# Side-chain preferences of a nanobody against F-box/WD repeat-containing protein 7

Target sequence: MEFKQLRIGSRDLTIKIWNLNNSECINTLKGHTDSVYCLQLIDKNTLASGSRDLTIKIWNLNNSECINTLKGHTDSVYCLQLIEKNTLASGSYDHSIKIWKI

Starting nanobody (VHH) sequence: QVQLVESGGGLVQPGGSLRLSCAASGSSFIFPEMGWYRQAPGEQRESVASMYVQGIANYADSVKGRFTISRDNAKNTVALQMNSLKPEDTAVYYCHAFYGGRRGEYDYWGQGTQVTVSS

Predicted starting complex, target first:
Amino acid sequence: MEFKQLRIGSRDLTIKIWNLNNSECINTLKGHTDSVYCLQLIDKNTLASGSRDLTIKIWNLNNSECINTLKGHTDSVYCLQLIEKNTLASGSYDHSIKIWKI
Amino acid sequence: QVQLVESGGGLVQPGGSLRLSCAASGSSFIFPEMGWYRQAPGEQRESVASMYVQGIANYADSVKGRFTISRDNAKNTVALQMNSLKPEDTAVYYCHAFYGGRRGEYDYWGQGTQVTVSS
Repeated sequence: MEFKQLRIGSRDLTIKIWNLNNSECINTLKGHTDSVYCLQLIDKNTLASGSRDLTIKIWNLNNSECINTLKGHTDSVYCLQLIEKNTLASGSYDHSIKIWKI
Repeated sequence: QVQLVESGGGLVQPGGSLRLSCAASGSSFIFPEMGWYRQAPGEQRESVASMYVQGIANYADSVKGRFTISRDNAKNTVALQMNSLKPEDTAVYYCHAFYGGRRGEYDYWGQGTQVTVSS
């Protein structure tokens, strides 16, 4: 049985996935071009991340691949919230909240 | 103009508890990261705990299991519950907030609150 933890370093461009049983970094999610500010687990295999690079990325945790990049915000994305199974809300310093069908 | 105001410091015996609070004023935006730093006499300022908007927290190894950080984003406040205090926790504790928009990245600091752990 494995426990996993998702971590963002201060002003880090990457997302690290940790095995809490042995304290090993299992994977690093690379692709954001500026600091990652927020994370939202969508389901056991899917993660959303919001960044100062103005994008939201959707990740497949099984293979550590970015499967979608959501563009539209014009300033840093600082907050994500899963509203329901397929609907993600994002908050940005562009003074908007955007709703995404995922 | 952003101001961070700490409260809750004081003198406590080893094994005791304190709760620090910090309120941010002068801004309408939510900080992506807020946290606590400390500085003991003759030492460099060090990170104690930090928290992102959605509650992801980081802790210094020396305080894990004893300290708990929390945020109230609606009130723009951050707090640090400090349990099982030790003399080596004696320091000035500073509230920290970070803002990073397209125009730049800014760190904001409070004036500090003294925590003294002594028998």

The target is F-box/WD repeat-containing protein 7 from Brachionus plicatilis, or possibly one domain of it. Residues are numbered sequentially along each chain, not by an antibody scheme.

The site spans strands and loops. Target Tyr37, Tyr78 and Tyr93 offer aromatic surface to the binder's CDRs. CDR2 also meets target Ile8, Leu39 and Cys79, while CDR3 reaches the charged target residues Arg11, Arg52 and Asp75.

All structures and binding changes described here are computational predictions, not observations. Each step is compared with the baseline, the best design up to that point.

## CDR3 and the surrounding contacts

In the Tyr99Phe variant, predicted recognition of the target is intact. Either ring at this CDR3 position rests against target Tyr93, so the hydroxyl appears dispensable, although binder Glu33 loses its hydrogen bond to target Ser10. The starting design remains the baseline.

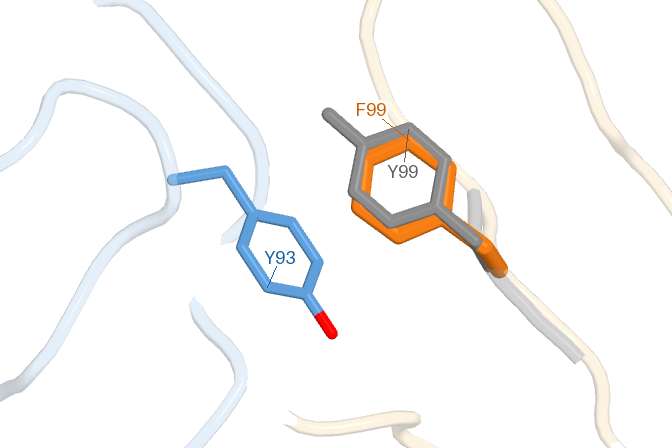
Tyr99Phe is shown with the old side chain in gray, the new one in orange and target Tyr93 in blue. Here and below, any dashes link polar atoms that lie close in one sampled model; some don't hold up in repeat predictions, and the text doesn't count them.

Engineered into the baseline, Arg102Met is predicted to loosen binding. The CDR3 arginine lies against target Leu54 and Asp75, and its backbone hydrogen-bonds to Asp75. The variant cannot be placed reliably, so any benefit of a positive charge near that aspartate remains an inference. Arg102 stays.

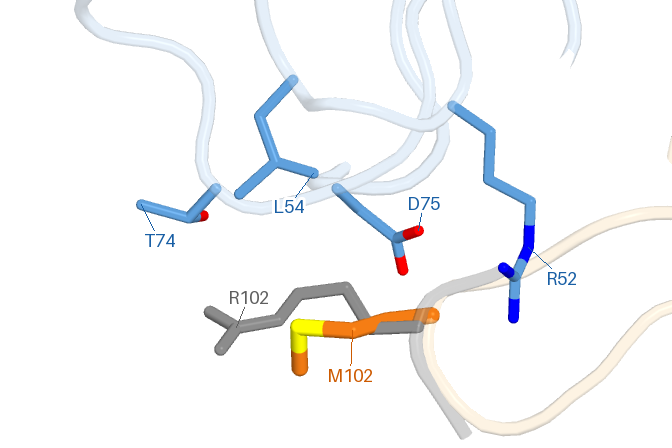
Arg102Met is shown with target Arg52, Leu54, Thr74 and Asp75.

For predicted binding, Pro32Phe + Tyr99Leu is strongly detrimental. In the baseline, CDR1 Pro32 contacts target Tyr37 and Tyr93, and binder Tyr99 also meets the latter. The variant has no dependable bound structure. Crowding by phenylalanine is plausible, but neither change is isolated, and both are dropped.

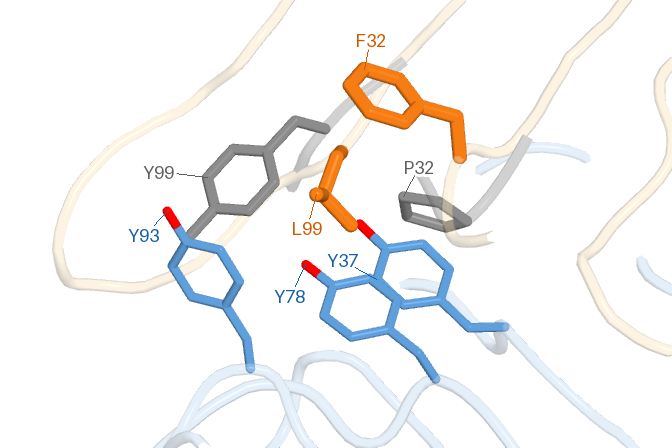
Pro32Phe + Tyr99Leu is shown with target Tyr37, Tyr78 and Tyr93.

With Asn58Trp, binding is expected to stay level with the baseline. The CDR2 asparagine only grazes target Ile8, whereas tryptophan lies against target Gln5 and Arg7. Binder Tyr59 and Lys64 gain hydrogen bonds to target Gln5, and Lys64 no longer sits near the like charge of target Arg7. These apparently helpful contacts bring no net gain, and the change is not kept.

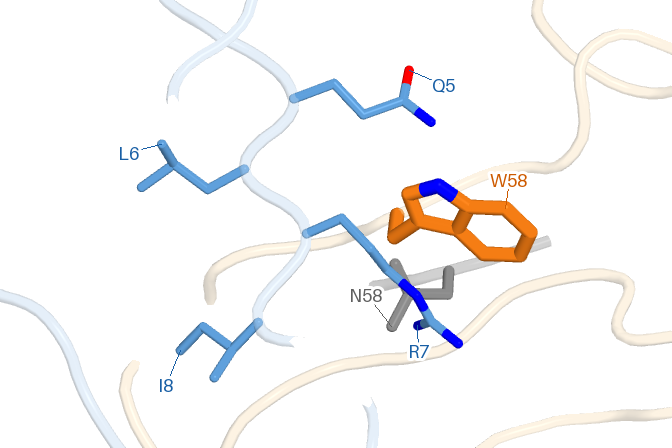
Asn58Trp is shown with target Gln5, Leu6, Arg7 and Ile8.

Of the baseline and the Phe29Tyr variant, neither is predicted to be the better binder. CDR1 Phe29 only brushes target Tyr93, and tyrosine makes no persistent contact, which suggests a peripheral position. The baseline is unchanged.

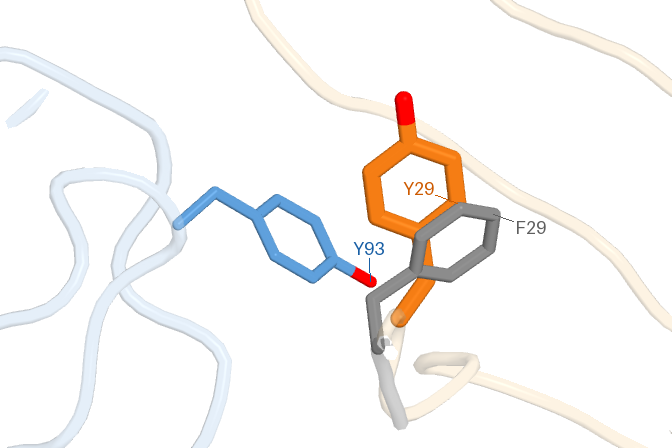
Phe29Tyr is shown with target Tyr93.

## CDR2 and the target tyrosines

Tyr52Phe + Val53Phe is predicted to favor complex formation. At CDR2 position 52, the ring keeps its contacts with target Ile8 and Tyr37, while a hydrogen bond to the target Gly9 backbone gives way to packing. Binder Phe53 meets target Tyr78 and Cys79, as valine does, and binder Ile30 gains packing against target Tyr93. Broader nonpolar contact may explain the gain, though neither change can be credited alone. This variant becomes the baseline.

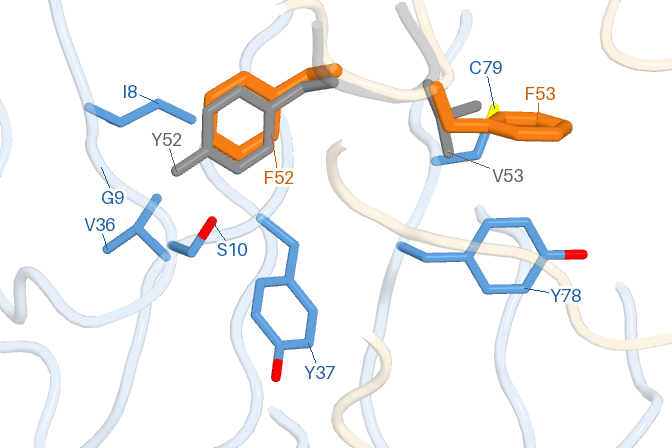
Tyr52Phe + Val53Phe is shown with target Ile8, Gly9, Tyr37, Tyr78 and Cys79.

In the Phe52Tyr + Phe53Ile variant, modelled recognition is much poorer. Binder Tyr52 hydrogen-bonds to the backbone of target Ile8 and Ser10 but leaves target Tyr37, and binder Ile53 keeps target Tyr78 but loses Cys79. The new hydrogen bonds seem not to compensate for the lost packing. Both phenylalanines stay.

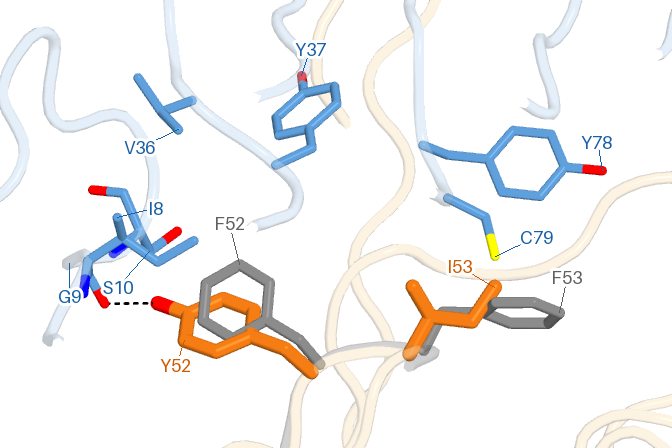
Phe52Tyr + Phe53Ile is shown with target Ile8, Ser10, Tyr37, Tyr78 and Cys79.

Introduced into the baseline, Tyr99Ile is predicted to preserve binding. Isoleucine retains only marginal contact with target Tyr93, and target Tyr37 exchanges a hydrogen bond with binder Gly100 for one with binder Glu105. A ring at position 99 thus appears unnecessary, but the change offers no advantage and is not carried forward.

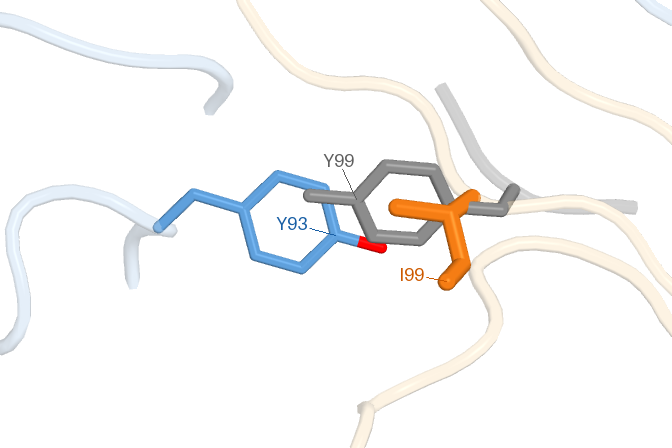
Tyr99Ile is shown with target Tyr93.

As far as computed binding goes, Phe53Arg is highly detrimental. It replaces the ring lying against target Tyr78 and Cys79 with a flexible, charged side chain, and no reliable binding geometry emerges. This largely nonpolar patch probably compensates poorly for stripping water from a charge. Phe53 is retained.

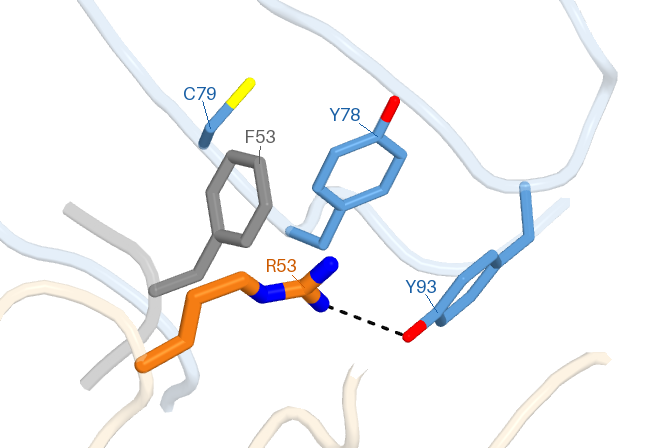
Phe53Arg is shown with target Tyr78, Cys79 and Tyr93.

## CDR1, CDR3 and neighboring positions

With Ile30Pro + Phe98Leu, binding is expected to increase greatly. CDR1 Pro30 preserves isoleucine's packing against target Tyr78 and Tyr93 and its backbone hydrogen bond to Tyr93. CDR3 Phe98 lies against target Ser10, Arg11 and Tyr37, whereas leucine only skims Arg11, Tyr37 and Tyr93. The binder Gly100 backbone switches from target Tyr37 to Tyr93, and binder Glu105 gains a hydrogen bond to target Tyr37.

These contacts do not readily explain so large a gain. Proline may stiffen CDR1, or leucine may give CDR3 room to settle. The pair enters the baseline together.

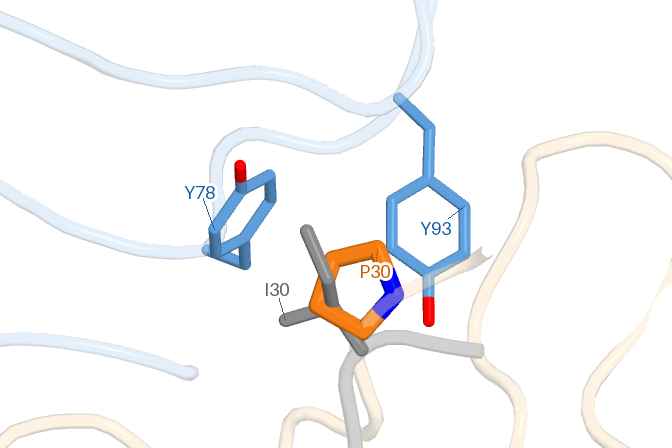
Ile30Pro is shown with target Tyr78 and Tyr93.

Between the baseline and the Gly100Glu variant, the better predicted binder is the baseline. CDR3 Gly100 hydrogen-bonds through its backbone to target Ser76 and Tyr93. Glutamate bonds to target Tyr37 and Ser76 and forms a salt bridge with target Arg52, but also approaches target Asp75. Charge repulsion or the loss of glycine's backbone freedom may outweigh the salt bridge. Glycine stays.

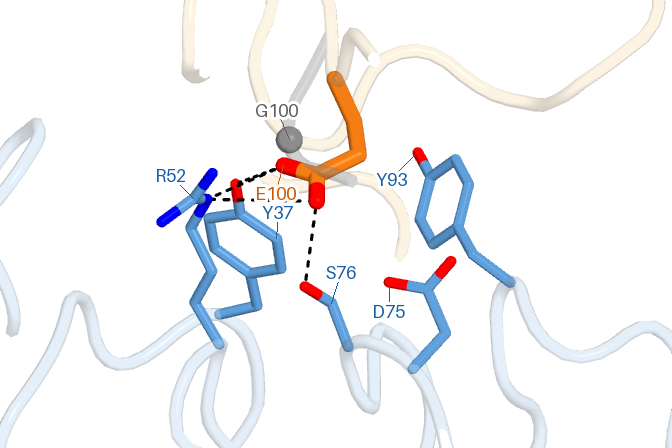
Gly100Glu is shown with target Tyr37, Arg52, Asp75, Ser76 and Tyr93.

Ile56Lys + Glu105Thr is predicted to strongly disfavor complex formation. CDR2 Ile56 contacts target Ile8 and Leu39, while lysine instead reaches target Arg7 and the Leu6 backbone. In CDR3, threonine keeps contact with target Arg52 but gives up glutamate's salt bridge to target Arg11 and hydrogen bonds to Ser35 and Tyr37. Either the nonpolar or the polar losses could be responsible, and neither change is kept.

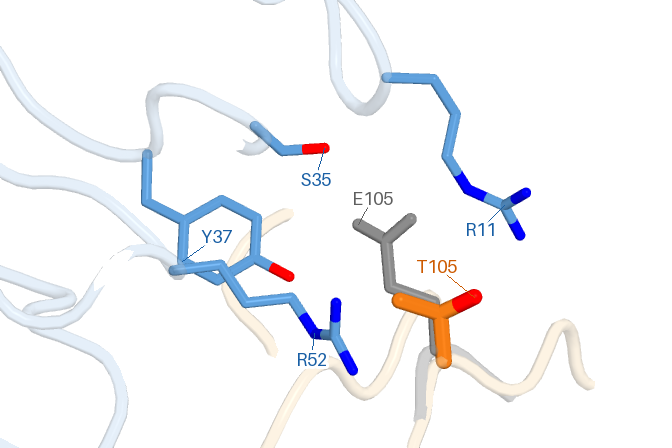
Glu105Thr is shown with target Arg11, Ser35, Tyr37 and Arg52.

In the Gly100Phe variant, predicted recognition is far poorer. Glycine's backbone bonds to target Ser76 and Tyr93, but the variant's placement is too uncertain to assign contacts. Since both an acidic and an aromatic replacement fare worse, the loop probably depends on glycine's small size or flexibility. The baseline stands.

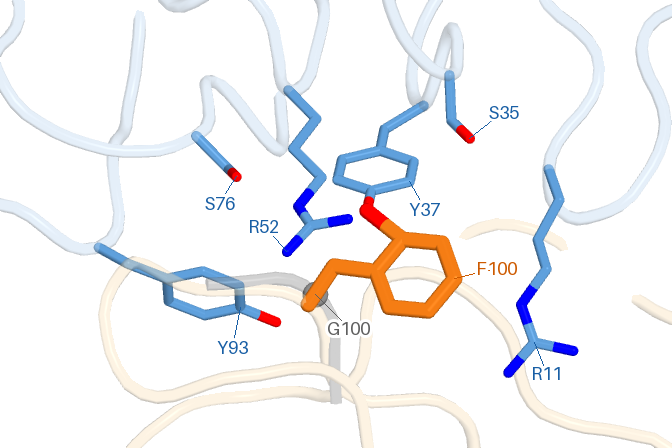
Gly100Phe is shown with target Tyr37, Arg52, Ser76 and Tyr93.

Built into the baseline, Pro32Ser is predicted to tighten binding. Serine keeps the CDR1 contact with target Tyr37 and replaces packing against target Tyr93 with a backbone hydrogen bond. Unlike proline, it has a backbone NH to donate, which may account for the gain. Binder Gln54 also gains a bond to the target Leu39 backbone, and binder Gly100 returns from target Tyr93 to Tyr37. Ser32 is carried forward.

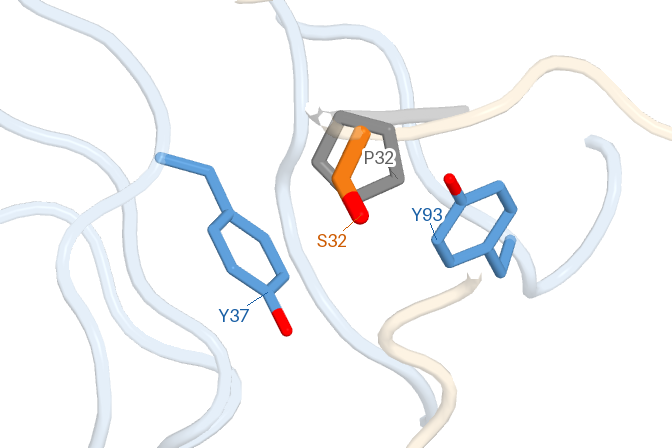
Pro32Ser is shown with target Tyr37 and Tyr93.

For modelled binding, Ser32Trp + Gly101Asp is detrimental. Tryptophan keeps serine's contacts and adds packing against target Arg11 and Tyr93 and a hydrogen bond to target Tyr37. CDR3 Asp101 retains the backbone bond to target Arg52 but sits near target Asp75, and binder Arg102 loses contact with target Leu54 and Thr74. Repulsion, bulk or both may disturb CDR3. The pair is discarded.

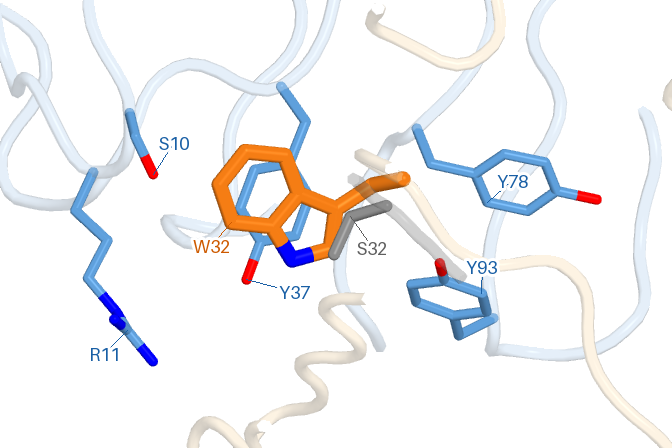
Ser32Trp is shown with target Ser10, Arg11, Tyr37, Tyr78 and Tyr93.

## CDR2 positions 52 and 53

With Phe52Ser + Phe53Leu, binding is expected to fall far below the baseline. Serine gives up the ring's packing against target Ile8 and Gly9 and scarcely reaches Tyr37. Leucine contacts target Tyr78 but not Cys79. The smaller side chains probably leave this surface poorly covered, and they are not adopted.

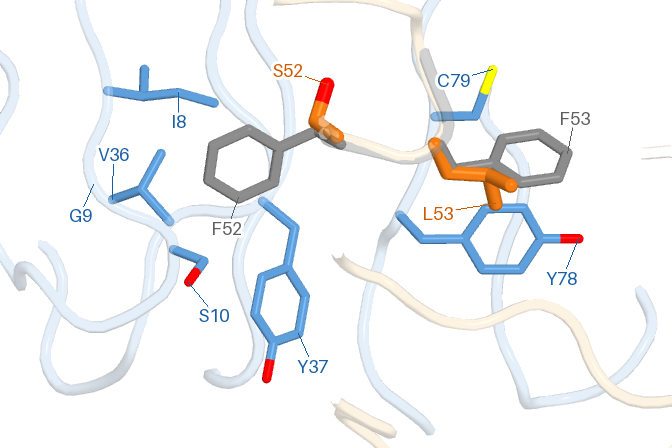
Phe52Ser + Phe53Leu is shown with target Ile8, Gly9, Tyr37, Tyr78 and Cys79.

## The whole interface

The best design carries Ile30Pro + Pro32Ser + Tyr52Phe + Val53Phe + Phe98Leu. It is predicted to bind far better than the starting nanobody, and its interface is modelled with confidence.

Final sequence: QVQLVESGGGLVQPGGSLRLSCAASGSSFPFSEMGWYRQAPGEQRESVASMFFQGIANYADSVKGRFTISRDNAKNTVALQMNSLKPEDTAVYYCHALYGGRRGEYDYWGQGTQVTVSS

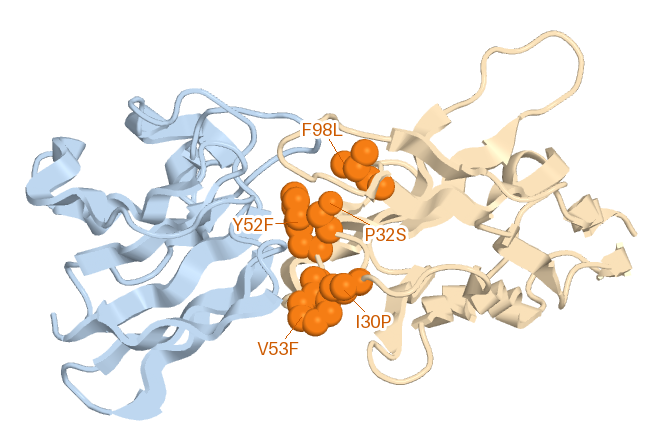
The final complex is shown with the target in pale blue, the binder in pale orange and side chains that differ from the start as orange spheres.

The predictions favor nonpolar rings in CDR2, with Phe52 against target Ile8, Gly9 and Tyr37, and Phe53 against target Tyr78 and Cys79. In CDR1 they favor a small residue at 32 whose backbone can bond to target Tyr93. Proline at 30 and leucine at 98 are supported as a pair. The favored binder also keeps a hydrophobic Ile56, a flexible Gly100, Arg102 beside target Asp75, and Glu105 paired with target Arg11, although positions 56 and 105 are tested only together. Binder positions 29, 58 and 99 tolerate the single changes tried, without gain.

The predictions argue against charge at 53, smaller or more polar combinations at 52 and 53, and replacing Gly100. More tentatively, they disfavor large aromatics at 32 and acidic side chains near target Asp75, even in variants that gain other contacts.